A leucine set between two cysteines, near the start of a helix, marks the binding site on this target, an HMA domain-containing protein from Bacteroidota. The binder is a nanobody (VHH) of 122 residues. All structures and binding effects described here are computed predictions, not experimental results.

Target sequence: MKTLKIFIILLVLTTGIAKAQFTKAELQVSGLTCALCAKAAEKSLKSLPFIGEIKTDLIRNTYLLTFKPGEQVNFDQISKKVRDAGFFVNNLKATFNFAGIQVADNHFSYGGDTFQLMNAGKSPEGETALTIIDKGFAPKSVSKKYLGQLADTPASGSGRVYHVAI

Starting nanobody: QVQLQESGGGLVQAGGSLRLSCAKSGRTSGIVAMGWFRQAPGKEREFVAAIFLNIGFTNYADSVKGRFTILRDKGMNTAYLQMNSLEPEDTAVYYCAAARRGGGFDEKNLFWGQGTQVTVSS

Predicted complex (target, then binder):
Amino acid sequence: MKTLKIFIILLVLTTGIAKAQFTKAELQVSGLTCALCAKAAEKSLKSLPFIGEIKTDLIRNTYLLTFKPGEQVNFDQISKKVRDAGFFVNNLKATFNFAGIQVADNHFSYGGDTFQLMNAGKSPEGETALTIIDKGFAPKSVSKKYLGQLADTPASGSGRVYHVAI
Amino acid sequence: QVQLQESGGGLVQAGGSLRLSCAKSGRTSGIVAMGWFRQAPGKEREFVAAIFLNIGFTNYADSVKGRFTILRDKGMNTAYLQMNSLEPEDTAVYYCAAARRGGGFDEKNLFWGQGTQVTVSS
């Protein structure tokens, strides 16, 4: 009985080897200056099925989002939930584990989405924080700064394309 | 400026109910939350309830939980405070407040109505 339980626990641990996925994000929200405001934004974000734990820092106006393993993360939905609560995304830095992901021409695909690396000097490895710079994820000054670069780098294929910086 | 018009205050006996209304008008763009504060004689103004208009999220002071309900109309132009099981300690001037995006729900950053008197007799 005890040996079978130990064996089952060990099997679960070995099957928990890290895979290519988004694991967490640091979300900074503009206008989040009070506890009530923070609870409203948190409640809105918690309605998303791929979000697990949320840790809130009112001093920095940030949320640490932990994503559920194996769930597909939808960043446009994160931005929408922040706006629905009456706030704006100021910065979204999402950590991606590049295990087994091939980056070609500064692009990689994950979960049906394409991600364009705007400033990677060489292929990222392991857990790497990616800052999303698209409209709805950054202040206008930041997204305008990259507009020329976005126009000069054609998006591939179909589906949603996110532009990210390291 | 956003303008807040309150109504529904008055005199009620203990155990009774009242419904306060607050309609916003004027420069309402960017108003994301509405709520109520109250000030009893000799006391500081205190938070009562708030609602975030787009998402329907509500929050209440502990002293009114279970007795008061904050609601909004479908047009998100009016907030209501349904006050049930009123007690003499609920006697106060009730102020509607509104928060603009980015300002928070801090008293110094809020837009205020004129206040409406609620009096609960024993």

Residues are numbered sequentially along each chain, without an antibody numbering scheme. The leucine is the target's Leu36, and in the starting model the nanobody's CDR2 gathers around its helix. Binder Phe52 rests on target Leu36, Ala40 and Phe87, while binder Phe57 lies along Leu36, Lys39, Ala40 and Lys43. Binder Asn59 also meets Leu36, and binder Ile55 reaches Ala40, Asp84 and Ala85. A neighbouring target loop, Gly86 to Phe88, is contacted by Val32 of CDR1 and Arg101 of CDR3.

Every mutation below is in the nanobody. Each variant is built on and compared with the baseline, the best design up to that point, which is initially the starting sequence.

The first variant combines Asn54Glu in CDR2 with Gly102Lys in CDR3 and is predicted to bind more weakly. In the baseline, Asn54 only grazes target Asp84, and Gly102 only grazes target Gly31. The variant cannot be placed reliably on the target, so its new contacts are unknown. Glutamate may be repelled by Asp84, or lysine may be too large for a spot that held no side chain, but the two effects cannot be separated. Neither mutation is kept.

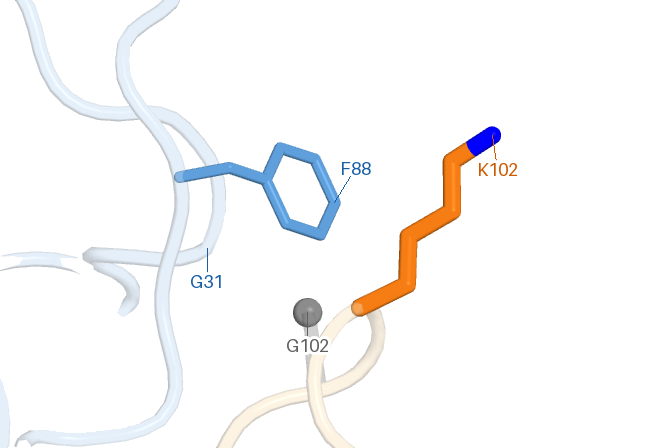
Gly102Lys near target Gly31 and Phe88, with the old side chain in gray, the new one in orange and target residues in blue. Only one of the repeated predictions is pictured each time, with dashes for its possible hydrogen bonds; the description keeps to bonds found in a majority of the models.

Asn54Tyr together with Arg101Ala is also expected to give a weaker binder. Arg101 lies against target Gly86, Phe87 and Phe88, and alanine is probably too short to cover that surface. Tyrosine meanwhile adds bulk beside target Asp84. With no dependable model of this complex, either mutation could be responsible, and the baseline stands.

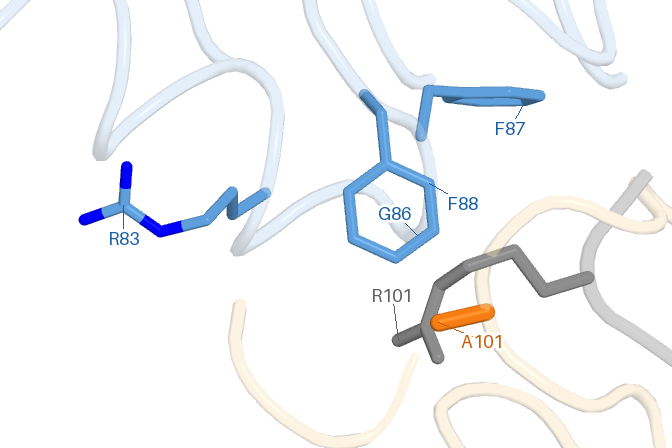
Arg101Ala beside target Arg83, Gly86, Phe87 and Phe88.

On its own, Arg101Phe is predicted to boost binding. The phenylalanine keeps the arginine's contacts with target Gly86, Phe87 and Phe88 and adds one with target Arg83. A flat, nonpolar ring plausibly suits a surface made of aromatic residues and the exposed backbone of a glycine. The swap also removes a positive charge from the neighbourhood of Arg83. This variant becomes the baseline.

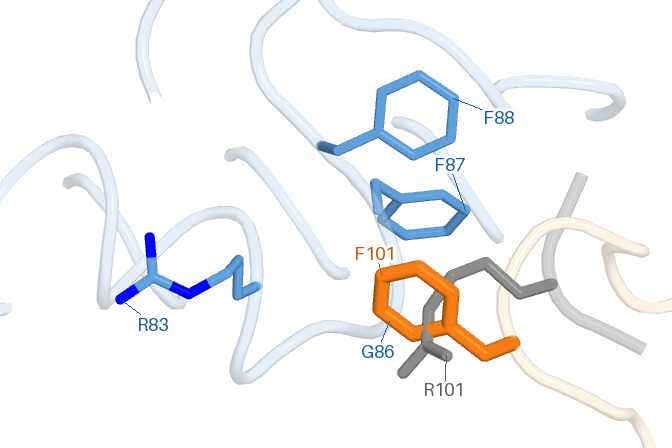
Arg101Phe with target Arg83, Gly86, Phe87 and Phe88 around it.

Ala50Phe, in CDR2, is predicted to diminish binding sharply. The alanine is only just in contact with target Leu36, and the variant has no well-defined position on the target. Although a ring could in principle pack against leucine, binder Phe52, Phe57 and Asn59 already surround this one, so there may be no room for another large group. Ala50 stays.

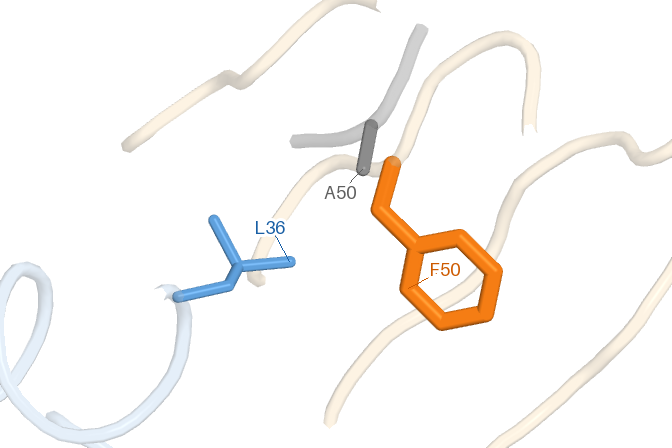
Ala50Phe next to target Leu36.

With Phe101Trp, the nanobody is expected to be a much weaker binder. The phenylalanine's contacts with target Arg83, Gly86, Phe87 and Phe88 have no trustworthy counterpart in the variant's model. Tryptophan is aromatic too, but its fused rings are wider and carry a polar NH group. The likely lesson is that shape matters here as well as aromatic character, and the mutation is dropped.

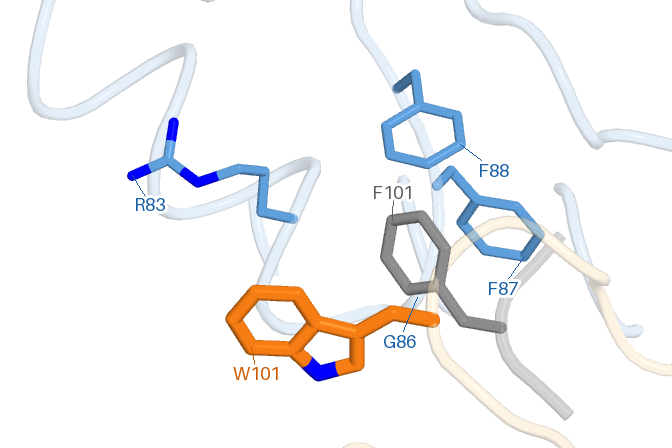
Phe101Trp alongside target Arg83, Gly86, Phe87 and Phe88.

The Phe57Leu variant is predicted to bind far more weakly. Binder Phe57 spans target Leu36, Lys39, Ala40 and Lys43, a strip of helix where the hydrocarbon stems of the lysines can extend the nonpolar surface. Leucine is hydrophobic but smaller and branched, and probably cannot cover the strip as a flat ring does. The modelling settles on no clear binding mode, and Phe57 is retained.

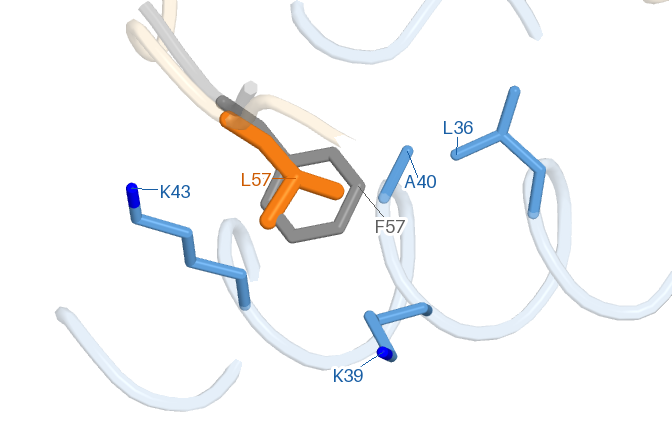
Phe57Leu against target Leu36, Lys39, Ala40 and Lys43.

Phe101Ala is expected to make a weaker binder. Cutting the side chain back to a methyl group removes the ring that sits on target Arg83, Gly86, Phe87 and Phe88, and the placement of the nanobody becomes uncertain. The predicted cost is smaller than with tryptophan, which suggests that leaving this spot underfilled is less disruptive than crowding it. The baseline keeps Phe101.

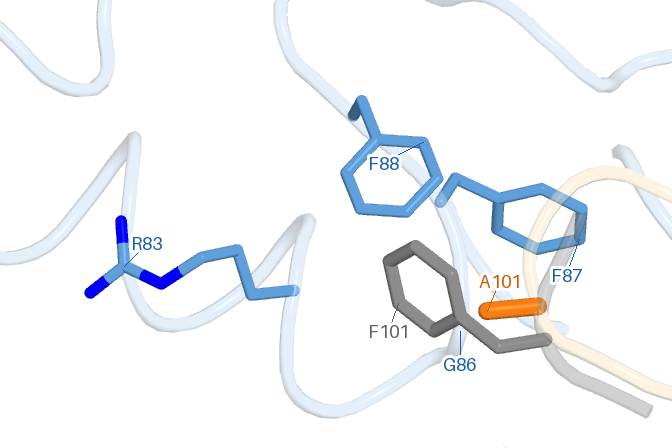
Phe101Ala near target Arg83, Gly86, Phe87 and Phe88.

For Phe57Met, the prediction is much weaker binding. Methionine is long and flexible, but it lacks the broad, rigid face that phenylalanine presents to target Leu36, Lys39, Ala40 and Lys43. No convincing complex emerges, and the mutation is discarded. Taken with the leucine result, this implies that hydrophobicity alone is not enough at position 57.

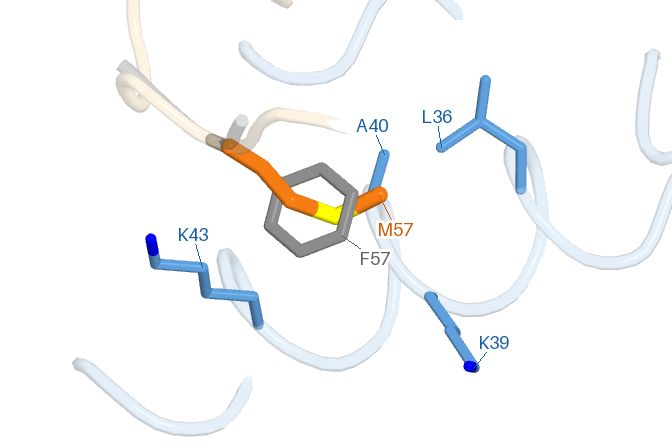
Phe57Met beside target Leu36, Lys39, Ala40 and Lys43.

Gly103Glu, in CDR3, is predicted to make the nanobody bind more tightly. The glycine brushes target Thr33, whereas the glutamate has no lasting contact with the target, so the contacts do not explain the gain. One possibility is that replacing one of three consecutive glycines makes the loop less floppy. Glu103 joins Phe101 in the baseline.

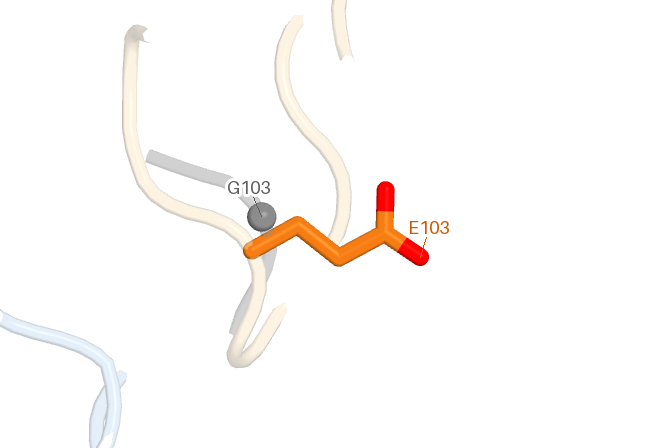
Gly103Glu, with no target residue close enough to be drawn.

The next variant pairs Val32Lys in CDR1 with Phe101Leu and is expected to be a weaker binder. Lys32 keeps the valine's contact with target Gly86 and extends to Phe87. Leu101 still meets target Gly86 and Phe88 but gives up Arg83 and Phe87. Elsewhere, binder Asp106 gains a hydrogen bond to target Thr33, and binder Ile55 loses a contact that it makes with target Ser44 in the baseline. The smaller footprint at position 101 is a plausible cause, though the lysine may contribute. Both mutations are left behind.

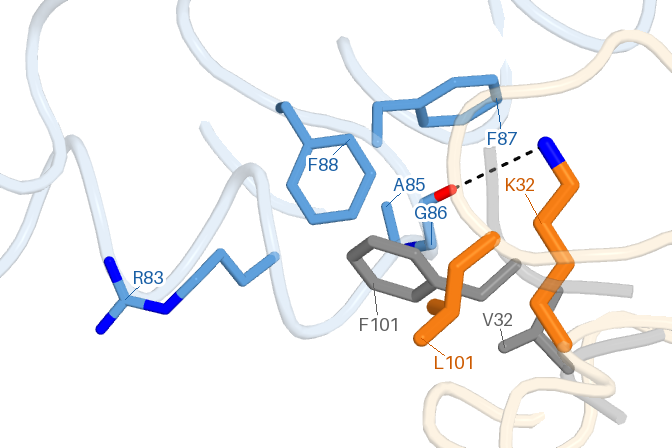
Phe101Leu and Val32Lys with target Arg83, Ala85, Gly86, Phe87 and Phe88.

Phe57Met, this time on the baseline carrying Glu103, is again predicted to diminish binding greatly. The ring's packing on target Leu36, Lys39, Ala40 and Lys43 once more gives way to an ill-defined complex. Whatever Glu103 contributes in CDR3, it does not appear to make up for losing this ring in CDR2, and Phe57 remains.

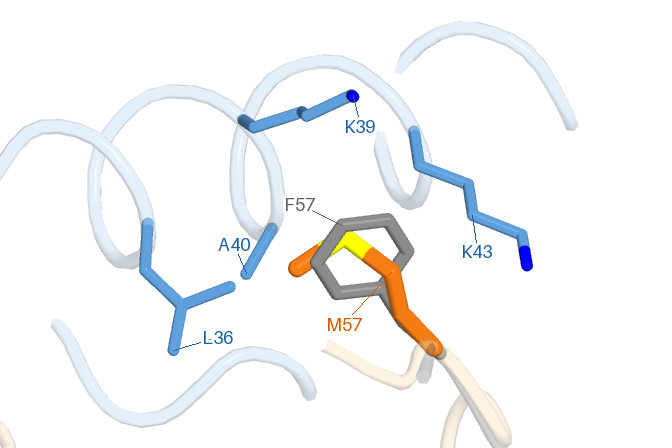
Phe57Met on the Glu103 baseline, near target Leu36, Lys39, Ala40 and Lys43.

Gly102Ile is expected to yield a far weaker binder. In the current baseline, the backbone of Gly102 forms a hydrogen bond with the backbone of target Gly86, which requires the two chains to come very close. A bulky, branched isoleucine could block that approach or prevent the loop from taking the necessary shape. The variant's own contacts cannot be established, but this reading also fits the earlier variant with lysine here. The glycine is kept.

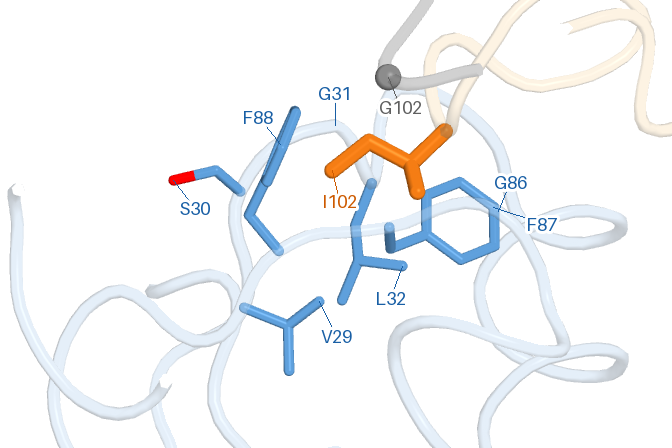
Gly102Ile, with the variant overlaid on the baseline's pose, among target Val29, Ser30, Gly31, Leu32, Gly86, Phe87 and Phe88.

With Gly104Pro, the nanobody is predicted to bind more tightly. The glycine lightly touches target Cys37 and Phe87, and the proline just as lightly touches Cys34 and Cys37. Such marginal contacts offer little explanation. Proline restricts the backbone, so it may help hold CDR3 in a shape that fits the site. Pro104 is carried forward.

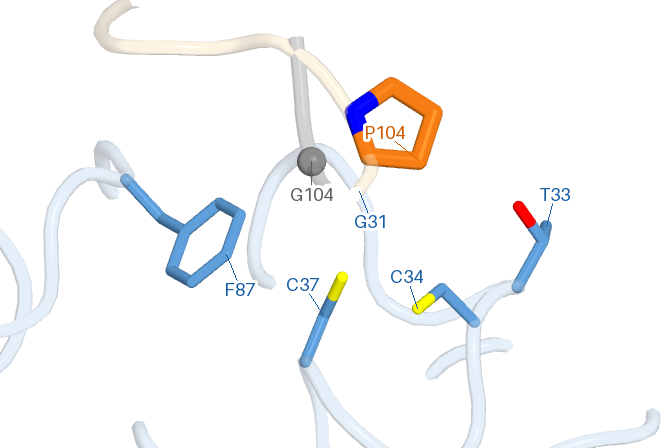
Gly104Pro near target Gly31, Thr33, Cys34, Cys37 and Phe87.

Phe101Arg and Glu103Gly together restore two starting residues while keeping Pro104, and the result is predicted to bind much more weakly. Arg101 makes a hydrogen bond to the backbone of target Arg83 and lies on Gly86 and Phe88, but it lacks the phenylalanine's packing against Arg83 and Phe87. Glu103 skims target Phe87 in this baseline, while Gly103 makes no consistent contact. Binder Pro104 picks up packing on target Thr33. The new contacts evidently do not compensate, and although the loss cannot be divided between the mutations, it agrees with the earlier predicted gain from each forward change. The baseline is unchanged.

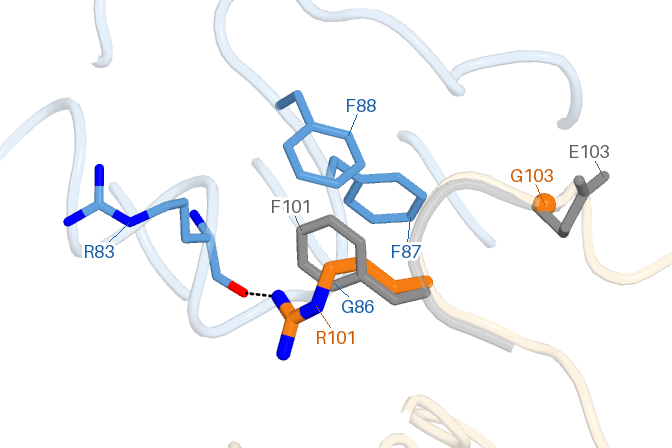
Phe101Arg and Glu103Gly, shown with target Arg83, Gly86, Phe87 and Phe88.

Asn54Arg in CDR2, combined with Ala99Pro in CDR3, is predicted to boost binding. Where asparagine barely reaches target Asp84, arginine packs against it. The opposite charges may help, although the model shows only packing and no salt bridge. Position 99 has no steady contact with the target before or after, so any effect of the proline is probably on loop shape. Binder Gly102 gains a hydrogen bond from its backbone to target Ser30, while binder Val32 loses its contact with target Gly86. Neither mutation can be credited alone, and both are kept.

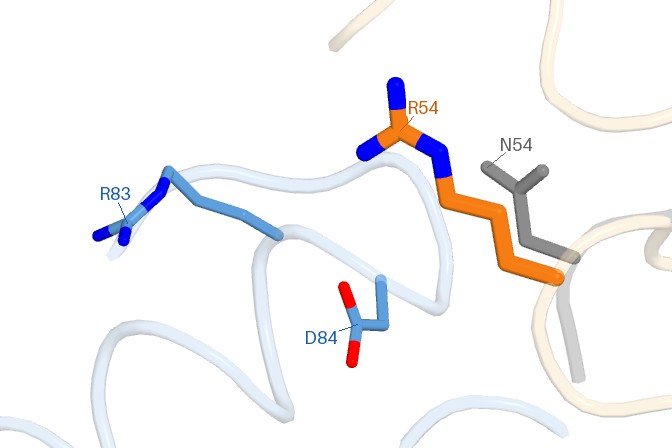
Asn54Arg beside target Arg83 and Asp84.

This last variant is the best design overall. It carries Asn54Arg, Ala99Pro, Arg101Phe, Gly103Glu and Gly104Pro, and is expected to be a far stronger binder than the starting nanobody, with a confidently modelled interface.

Final nanobody: QVQLQESGGGLVQAGGSLRLSCAKSGRTSGIVAMGWFRQAPGKEREFVAAIFLRIGFTNYADSVKGRFTILRDKGMNTAYLQMNSLEPEDTAVYYCAAPRFGEPFDEKNLFWGQGTQVTVSS

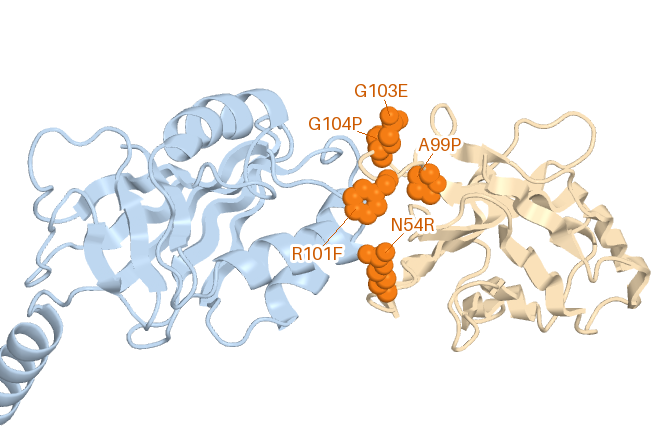
The final complex, with the target in pale blue, the nanobody in pale orange and the side chains that differ from the start as orange spheres.

The predictions favor a binder that covers two neighbouring patches with aromatic rings. On the helix, target Leu36 is surrounded in the final model by binder Phe47, Phe52, Phe57, Asn59 and Phe105, while binder Ile55 sits on target Ala40, Ser44, Asp84 and Ala85. Of these positions only 57 was varied, and there phenylalanine is strongly preferred to leucine or methionine. Nearby position 50 does much better with alanine than with a ring. On the patch formed by target Arg83, Gly86, Phe87 and Phe88, phenylalanine is the best residue tried at binder position 101. Alanine, arginine and especially tryptophan are ones to avoid there, and leucine fares poorly in the one combination that includes it.

Around these rings, the models favor glycine at binder position 102, whose backbone forms hydrogen bonds with target Ser30 and Gly86. Glutamate at 103 and proline at 104 are preferred to glycine, perhaps because they steady CDR3. Arginine at 54, facing target Asp84, and proline at 99 are supported only as a pair. Above all, the predictions argue against giving up the ring at 57 or adding bulk at 50, 101 or 102, where the fit appears to be close already.